Designing a minibinder against an acylphosphatase

The binder covers a surface built from a glycine-rich loop, the helix that follows it, a neighbouring strand and turn, and the target's C-terminal end. The target is an acylphosphatase from an unclassified Elusimicrobiota bacterium, and the binder is a 65-residue minibinder that meets it with two helices.

Target sequence: MVESCHIIFKGRVQGVGFRYTVMDIARTYPVKGFVRNLITGDVEVKVEGEKKIIEDFIKSIEKEMKRYIRKSEIDWGEYSGEFSKFEVRF

Starting binder: MMTNREKLRGLINSYEETKRLIRLIEIFGPKGSPEVKKILKNQKEIKKDYEKSIKRMKEKVKAEQ

The two are predicted to dock like this:
């Protein structure tokens, strides 16, 4: 079952190469969506794919960036089909 | 897997984005707003973190042939 997931990563997550780490990890998972910096200092990820794959993708990010992430706010939603790739957004 | 040169380019782009955001907040942001002041202070700290990250990544790129 394909789903959509919205994650807000909070902590010292900007200034440390977080977005390029997410992109690098995303290359190894069949997921689509984006990662972007928010004005609040948080990092936003929206990702679509098979639920178990998304869960493993998130776990990989959390493992790699453990020292920078204070909190991950995770919200599951309906698959939209709007993404053709995984990309960095402004 | 991203190369160190690709990682450096990403860091520089992020740094330039942060600088542009700071400038926009300084020009257009509501004056006297405690929330805007907090965002601006945080963005300036992020800018400094990018500078440190860029310096470290430049050393990695230079150490490659």

Nothing here is measured in a laboratory: all structures and binding effects are a model's predictions.

At the start, the binder's N-terminal loop and first helix lie against target Arg19, Tyr20, Asp24, Ile39 and Phe90. Its second helix meets target Arg12, Gln14, Gly15, Asn37, Ile39 and Thr40. Each mutant carries substitutions in the incumbent, the best binder so far, and is compared with it.

Mutant 1. In the first helix, binder Ser14 hydrogen-bonds to target Arg19, and binder Leu21 rests on target Ile39. Does S14Q + L21M bring stronger predicted binding than the incumbent's? Result: No, predicted binding weakens sharply. The model cannot place the mutant with confidence, so its contacts are unknown. A longer side chain may crowd target Arg19, but either substitution could be responsible.

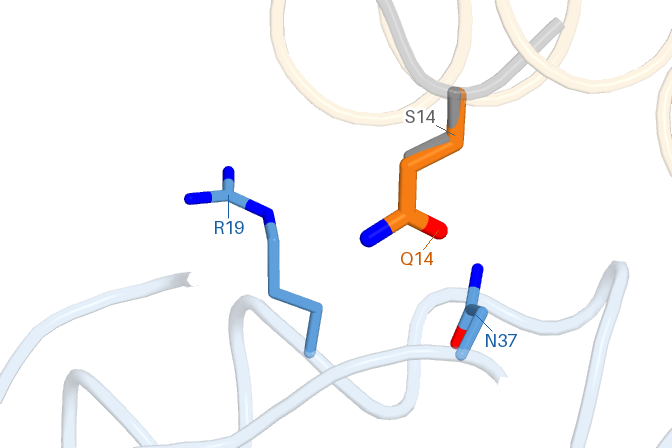
S14Q beside target Arg19 and Asn37, with the old side chain gray, the new one orange and target residues blue. Dashes in these pictures mark polar contacts in a single prediction; some don't hold up in repeat predictions, and the text doesn't count them.

Mutant 2. Binder Leu11, in the first helix, lies against target Tyr20. Binder Tyr50, in the second, sits on target Gly15 and hydrogen-bonds to its backbone and to target Asn37. Is the binder predicted to be worse after L11R + Y50F? Result: Yes, much worse, and no reliable pose emerges. Arginine puts a charge into a hydrophobic contact, while phenylalanine lacks the hydrogen-bonding hydroxyl. Either could be costly.

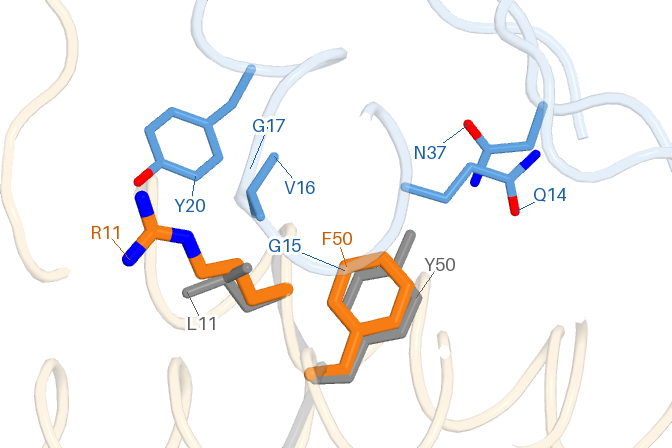
L11R + Y50F laid onto the earlier design's pose, near target Gln14, Gly15, Tyr20 and Asn37.

Mutant 3. Binder Leu21 touches target Ile39, and binder Tyr50 links target Gly15 and Asn37. Does L21A + Y50L improve predicted binding? Result: No, it makes it far worse, leaving the binder's position uncertain. Alanine offers less hydrophobic surface, and leucine has neither ring nor hydroxyl, so both sites may lose their grip.

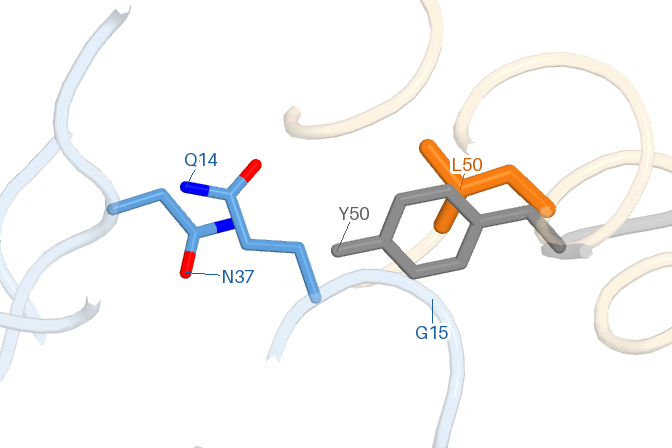
Y50L near target Gln14, Gly15 and Asn37.

Mutant 4. Binder Ser14 offers its hydroxyl to target Arg19. Would S14G give the target a stronger predicted partner? Result: Yes, a stronger one, which becomes the incumbent. Binder Gly14 only grazes the arginine. Glycine gives up a hydrogen bond and usually makes a helix less stable, so the gain suggests that room matters more at this spot.

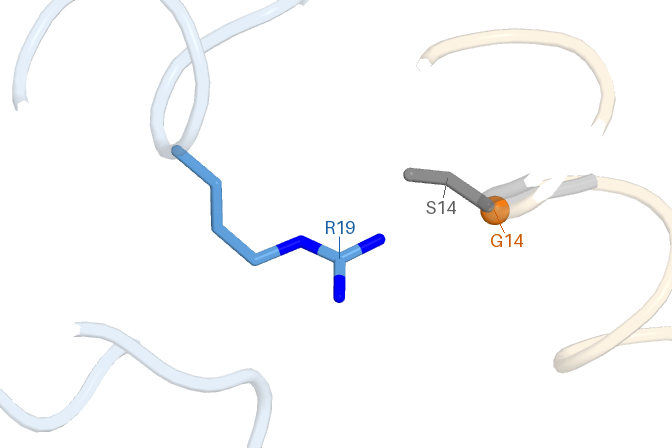
S14G next to target Arg19.

Mutant 5. Binder Gly14 makes slight contact with target Arg19, and binder Gln43, in the second helix, hydrogen-bonds to the backbone of target Ile39. Could G14D + Q43K boost predicted affinity? Result: No, it likely reduces it greatly. Binder Asp14 forms a salt bridge with target Arg19 and a hydrogen bond to target Tyr20. Binder Lys43 keeps the backbone bond, and binder Lys7 pairs with target Asp24. However, binder Glu17 loses its salt bridge to target Arg19, and binder Leu21 and Ile39 both leave target Ile39. The aspartate may compete for the arginine and shift the helices, though the lysine could contribute.

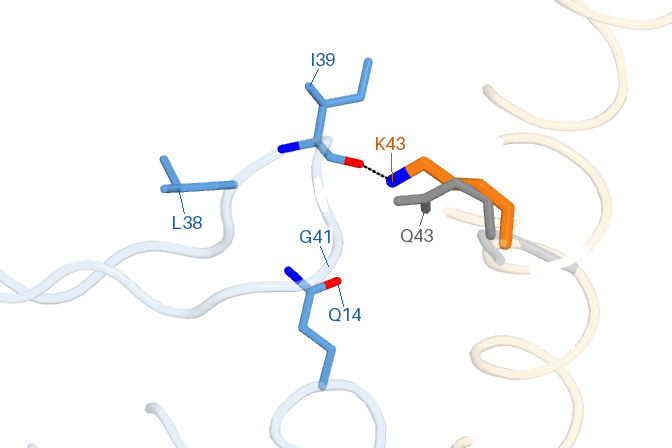
Q43K near target Gln14, Leu38, Ile39 and Gly41.

Mutant 6. Binder Leu21 meets target Ile39, while binder Asp49, in the second helix, forms a salt bridge with target Arg12 and touches target Gly15. Does L21I + D49G strengthen predicted binding? Result: No, it weakens. Binder Ile21 keeps its contact, and binder Lys7 and Leu11 settle against target Tyr20, but binder Gly49 has no salt bridge and hardly reaches the loop. Both new residues favor helices less than those they replace, which may explain the decline.

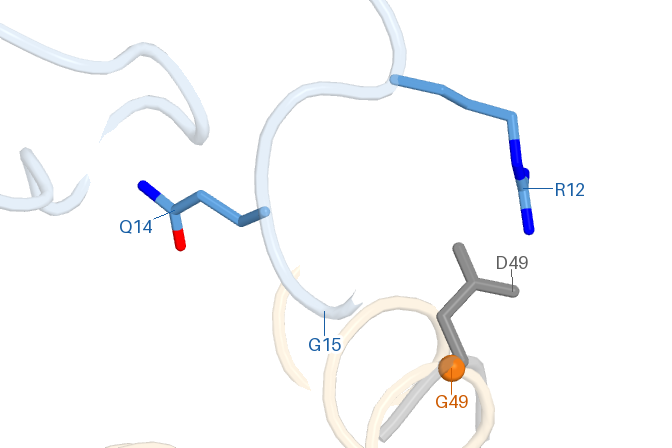
D49G beside target Arg12, Gln14 and Gly15.

Mutant 7. Binder Met2, in the N-terminal loop, lies on target Tyr20 and Asp24, with a backbone hydrogen bond to the latter. Binder Gly10, in the first helix, only brushes target Tyr20. Is the binder predicted to be worse after M2L + G10F? Result: No, it is expected to bind better, and both substitutions are carried forward. Binder Leu2 keeps the methionine's contacts and adds target Arg27, while binder Phe10 packs against target Tyr20 and Val88. Binder Lys7 and Leu11 also engage that tyrosine, and the lysine pairs with target Asp24. The ring plausibly fills a hydrophobic gap, though this mutant cannot divide the credit.

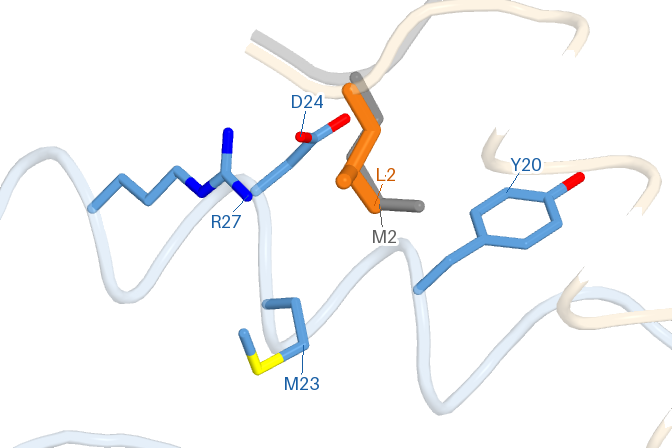
M2L among target Tyr20, Met23, Asp24 and Arg27.

Mutant 8. Binder Asn13, in the first helix, has no lasting contact with the target. Binder Asn42, in the second, hydrogen-bonds to the backbone of target Thr40. Does N13I + N42I improve predicted binding? Result: Yes, and this mutant takes over as incumbent. Binder Ile13 and Glu17 now lie against target Phe90, whereas binder Ile42 only skims target Thr40 and Gly41. Covering the phenylalanine is a plausible source of the gain, but neither substitution is tested alone.

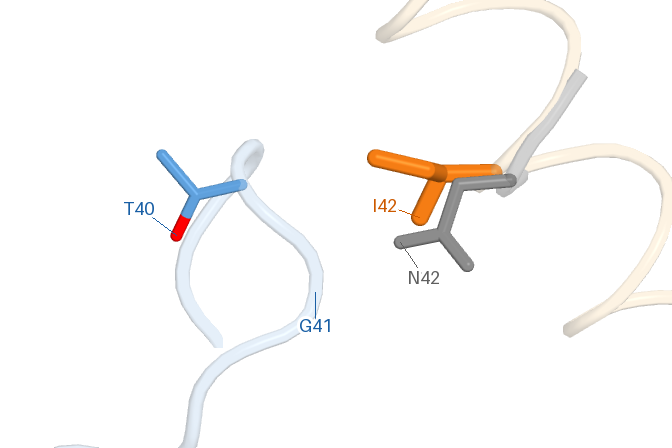
N42I beside target Thr40 and Gly41.

Mutant 9. Binder Glu17, in the first helix, pairs with target Arg19 and touches target Phe90. Would E17Y give the target a stronger predicted partner? Result: No, a roughly equivalent one, so the incumbent stays. Binder Tyr17 loses the salt bridge but still meets target Phe90. Aromatic packing may make up for the missing charge.

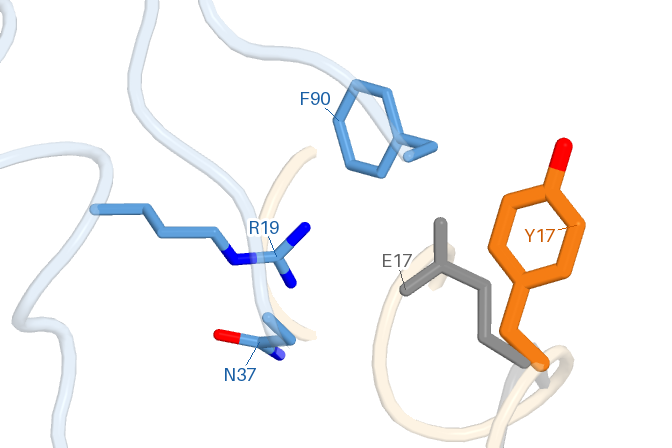
E17Y near target Arg19, Asn37 and Phe90.

Mutant 10. Binder Ile42 lightly touches target Thr40 and Gly41. Could I42L boost predicted affinity? Result: No, it likely stays level, and isoleucine is kept. Binder Leu42 skims the same residues and target Ile39. So loose a contact probably cannot distinguish the two shapes.

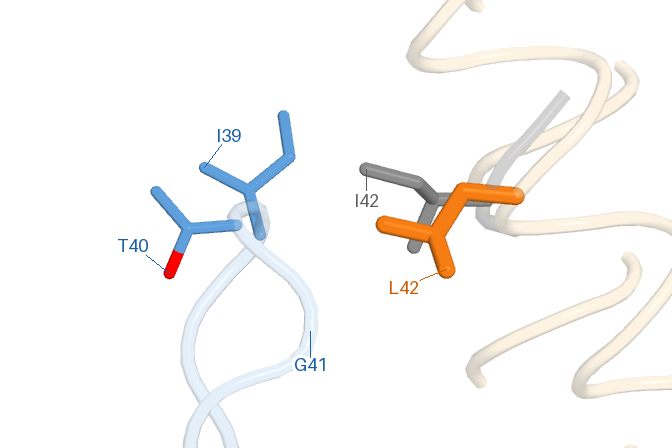
I42L beside target Ile39, Thr40 and Gly41.

Mutant 11. Binder Leu11 packs against the ring of target Tyr20. Does L11D bring stronger predicted binding? Result: No, it weakens greatly. Binder Asp11 scarcely reaches the ring, and binder Ser53 loses its hydrogen bond to the backbone of target Gly15. Together with the arginine in mutant 2, this suggests that the site needs hydrophobic cover and tolerates charge poorly.

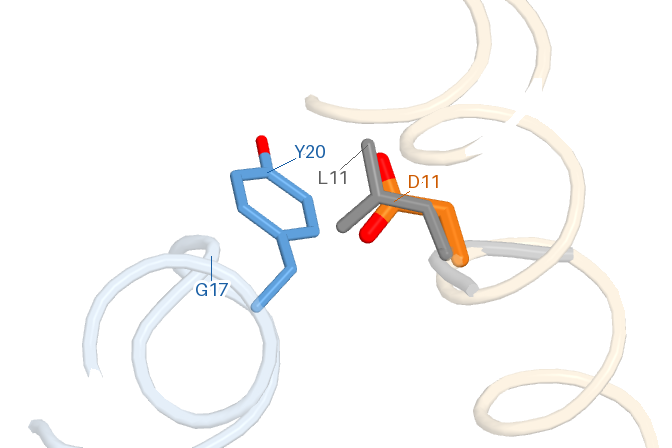
L11D near target Gly17 and Tyr20.

Mutant 12. Binder Leu2 contacts target Tyr20, Asp24 and Arg27, and binder Gly14 grazes target Arg19. Is the binder predicted to be worse after L2F + G14D? Result: Yes, it is expected to bind worse. Binder Phe2 trades target Arg27 for Met23, and binder Asp14 again pairs with target Arg19. Meanwhile binder Phe10 loses target Val88 and Phe90, and binder Tyr50 loses a hydrogen bond that it makes to target Arg19 in the incumbent. As in mutant 5, the aspartate may disturb its neighbours, although a second substitution again clouds the cause.

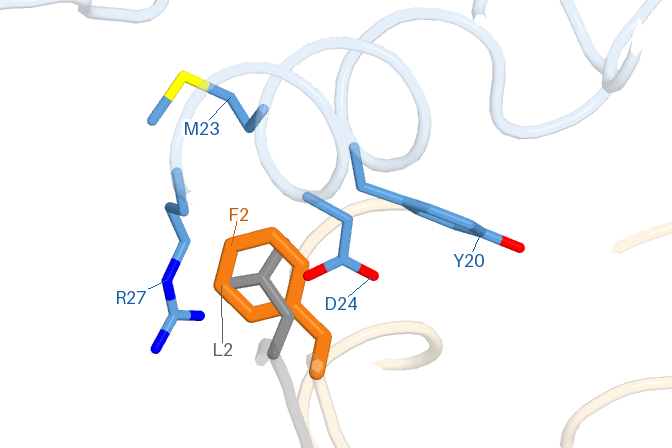
L2F among target Tyr20, Met23, Asp24 and Arg27.

Mutant 13. Binder Phe10 nestles against target Tyr20, Val88 and Phe90. Does F10G improve predicted binding? Result: No, it makes it worse. Binder Gly10 only brushes target Tyr20, binder Lys7 and Leu11 slip off that ring, and binder Leu2 leaves target Arg27. New contacts from binder Leu11 to target Val16 and binder Ile42 to target Thr40 do not compensate. This reversal shows that the phenylalanine itself contributes in the model, probably by filling the gap and steadying nearby contacts.

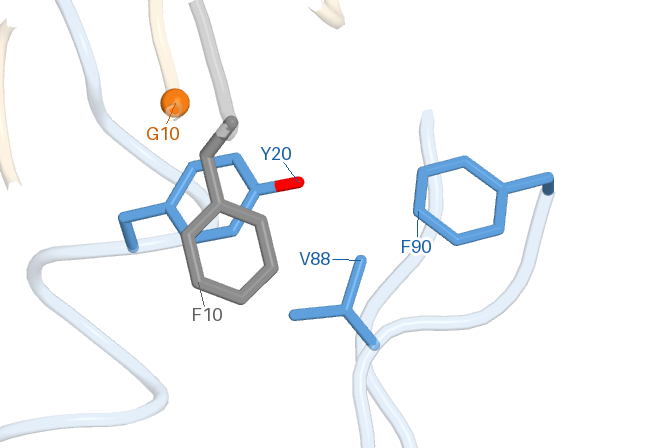
F10G facing target Tyr20, Val88 and Phe90.

Mutant 14. Binder Phe10 again starts against target Tyr20, Val88 and Phe90. Would F10R give the target a stronger predicted partner? Result: No, a far weaker one. Binder Arg10 keeps only the tyrosine contact, although binder Ile42 moves against target Thr40. A charge in this hydrophobic patch seems to cost more than an empty space.

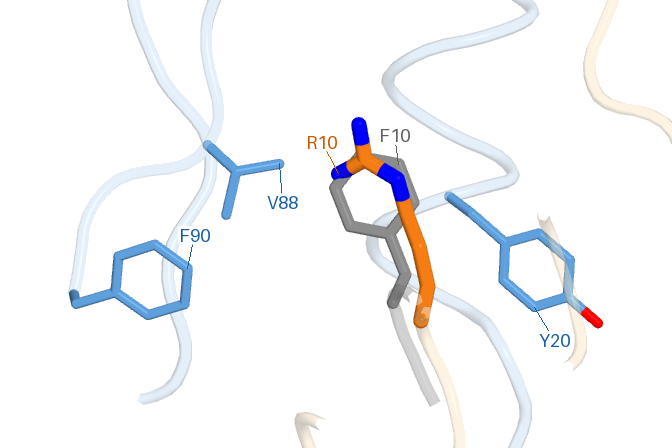
F10R facing target Tyr20, Val88 and Phe90.

Mutant 15. Binder Asp49 pairs with target Arg12 and rests on target Gly15. Could D49S boost predicted affinity? Result: No, it likely stays level, and the aspartate remains. Binder Ser49 still touches target Gly15, and binder Ile42 gains target Thr40. The salt bridge appears dispensable, so its loss alone is unlikely to explain mutant 6.

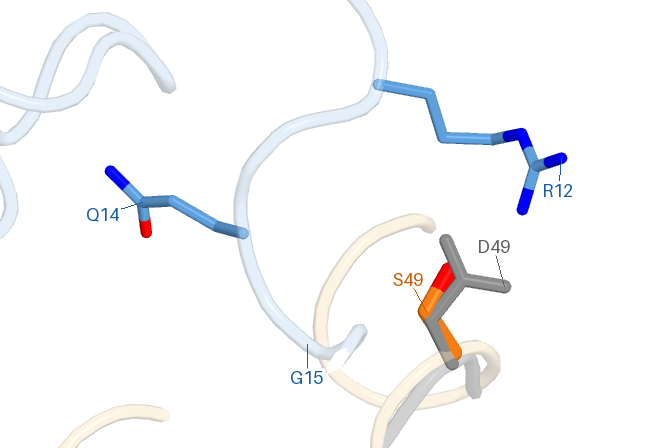
D49S beside target Arg12, Gln14 and Gly15.

Mutant 16. Binder Tyr50 sits on target Gly15 and hydrogen-bonds to target Arg19 and Asn37. Does Y50M strengthen predicted binding? Result: No, it weakens severely. Binder Met50 retains the glycine contact but neither hydrogen bond. The phenylalanine and leucine of mutants 2 and 3 also lack a hydroxyl, which suggests that hydrophobic bulk is not enough here.

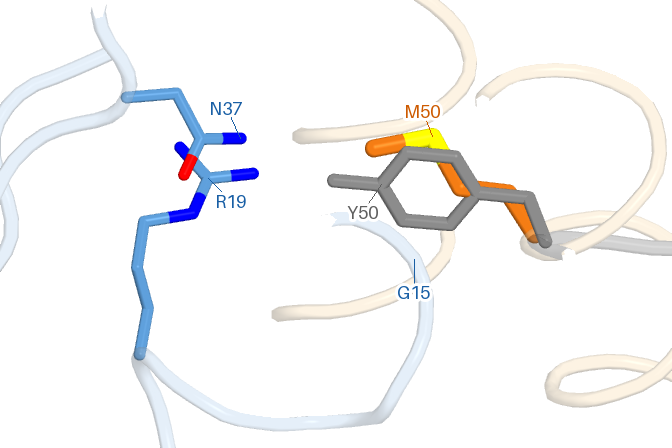
Y50M near target Gly15, Arg19 and Asn37.

Mutant 17. Binder Lys44, in the second helix, makes no persistent contact with the target. Is the binder predicted to be worse after K44Y? Result: No, it is expected to bind about the same, and the incumbent stands. Binder Tyr44 also stays clear of the target, which probably explains the indifference. Binder Leu2 loses target Arg27 at no evident cost.

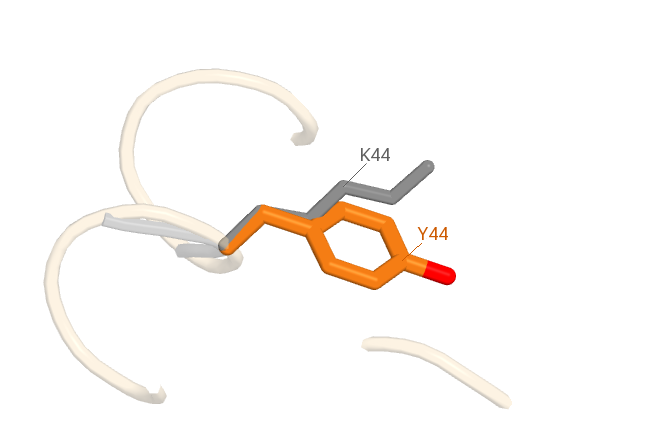
K44Y, with no target residue close enough to be drawn.

Mutant 18. Binder Ile13 lies on target Phe90, and binder Asp49 contacts target Arg12 and Gly15. Does I13Y + D49P improve predicted binding? Result: No, it makes it worse. Binder Tyr13 keeps target Phe90, binder Pro49 keeps target Gly15 without the salt bridge, and binder Ile42 gains target Thr40. Since serine is tolerated at position 49, proline's tendency to break helices is a likelier cause than the lost charge, though the bulkier tyrosine may share the blame.

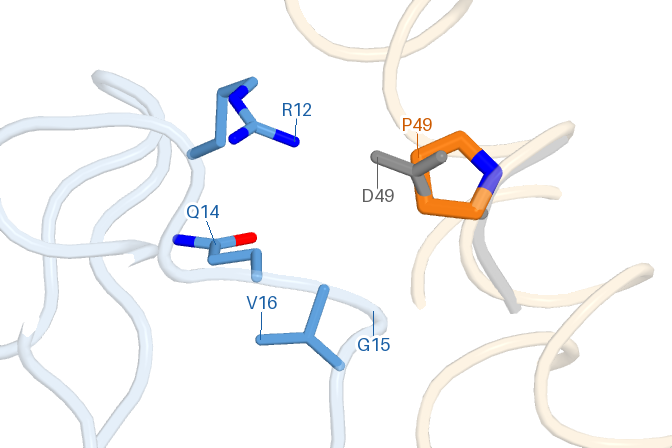
D49P beside target Arg12, Gln14, Gly15 and Val16.

The best design overall is mutant 8, which carries M2L + G10F + N13I + S14G + N42I. It is predicted to bind far better than the starting binder, with a confidently modelled interface.

Final binder: MLTNREKLRFLIIGYEETKRLIRLIEIFGPKGSPEVKKILKIQKEIKKDYEKSIKRMKEKVKAEQ

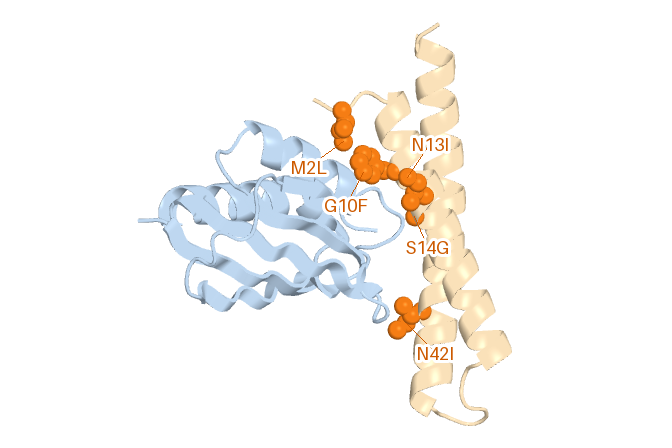
The final complex, with the target pale blue, the binder pale orange and the side chains that differ from the start as orange spheres.

The predictions favor hydrophobic cover over target Tyr20, Val88 and Phe90. Binder Phe10 and Leu11 carry this patch, with Leu2 and Ile13 at its edges. They also favor tyrosine at binder position 50, where the ring rests on target Gly15 and the hydroxyl can reach target Arg19 and Asn37. Beside that arginine, binder position 14 does best as glycine. Binder Leu21, Ile39 and Gln43 hold target Ile39, though none is tested alone.

The model allows more freedom elsewhere in the binder: position 17 accepts tyrosine, 42 leucine, 44 tyrosine and 49 serine, so neither the Glu17 nor the Asp49 salt bridge looks essential by itself. It argues against charge at binder positions 10 and 11 and against replacing Tyr50. Less certainly, because the evidence comes from paired substitutions, it disfavors glutamine or aspartate at position 14 and glycine or proline at position 49.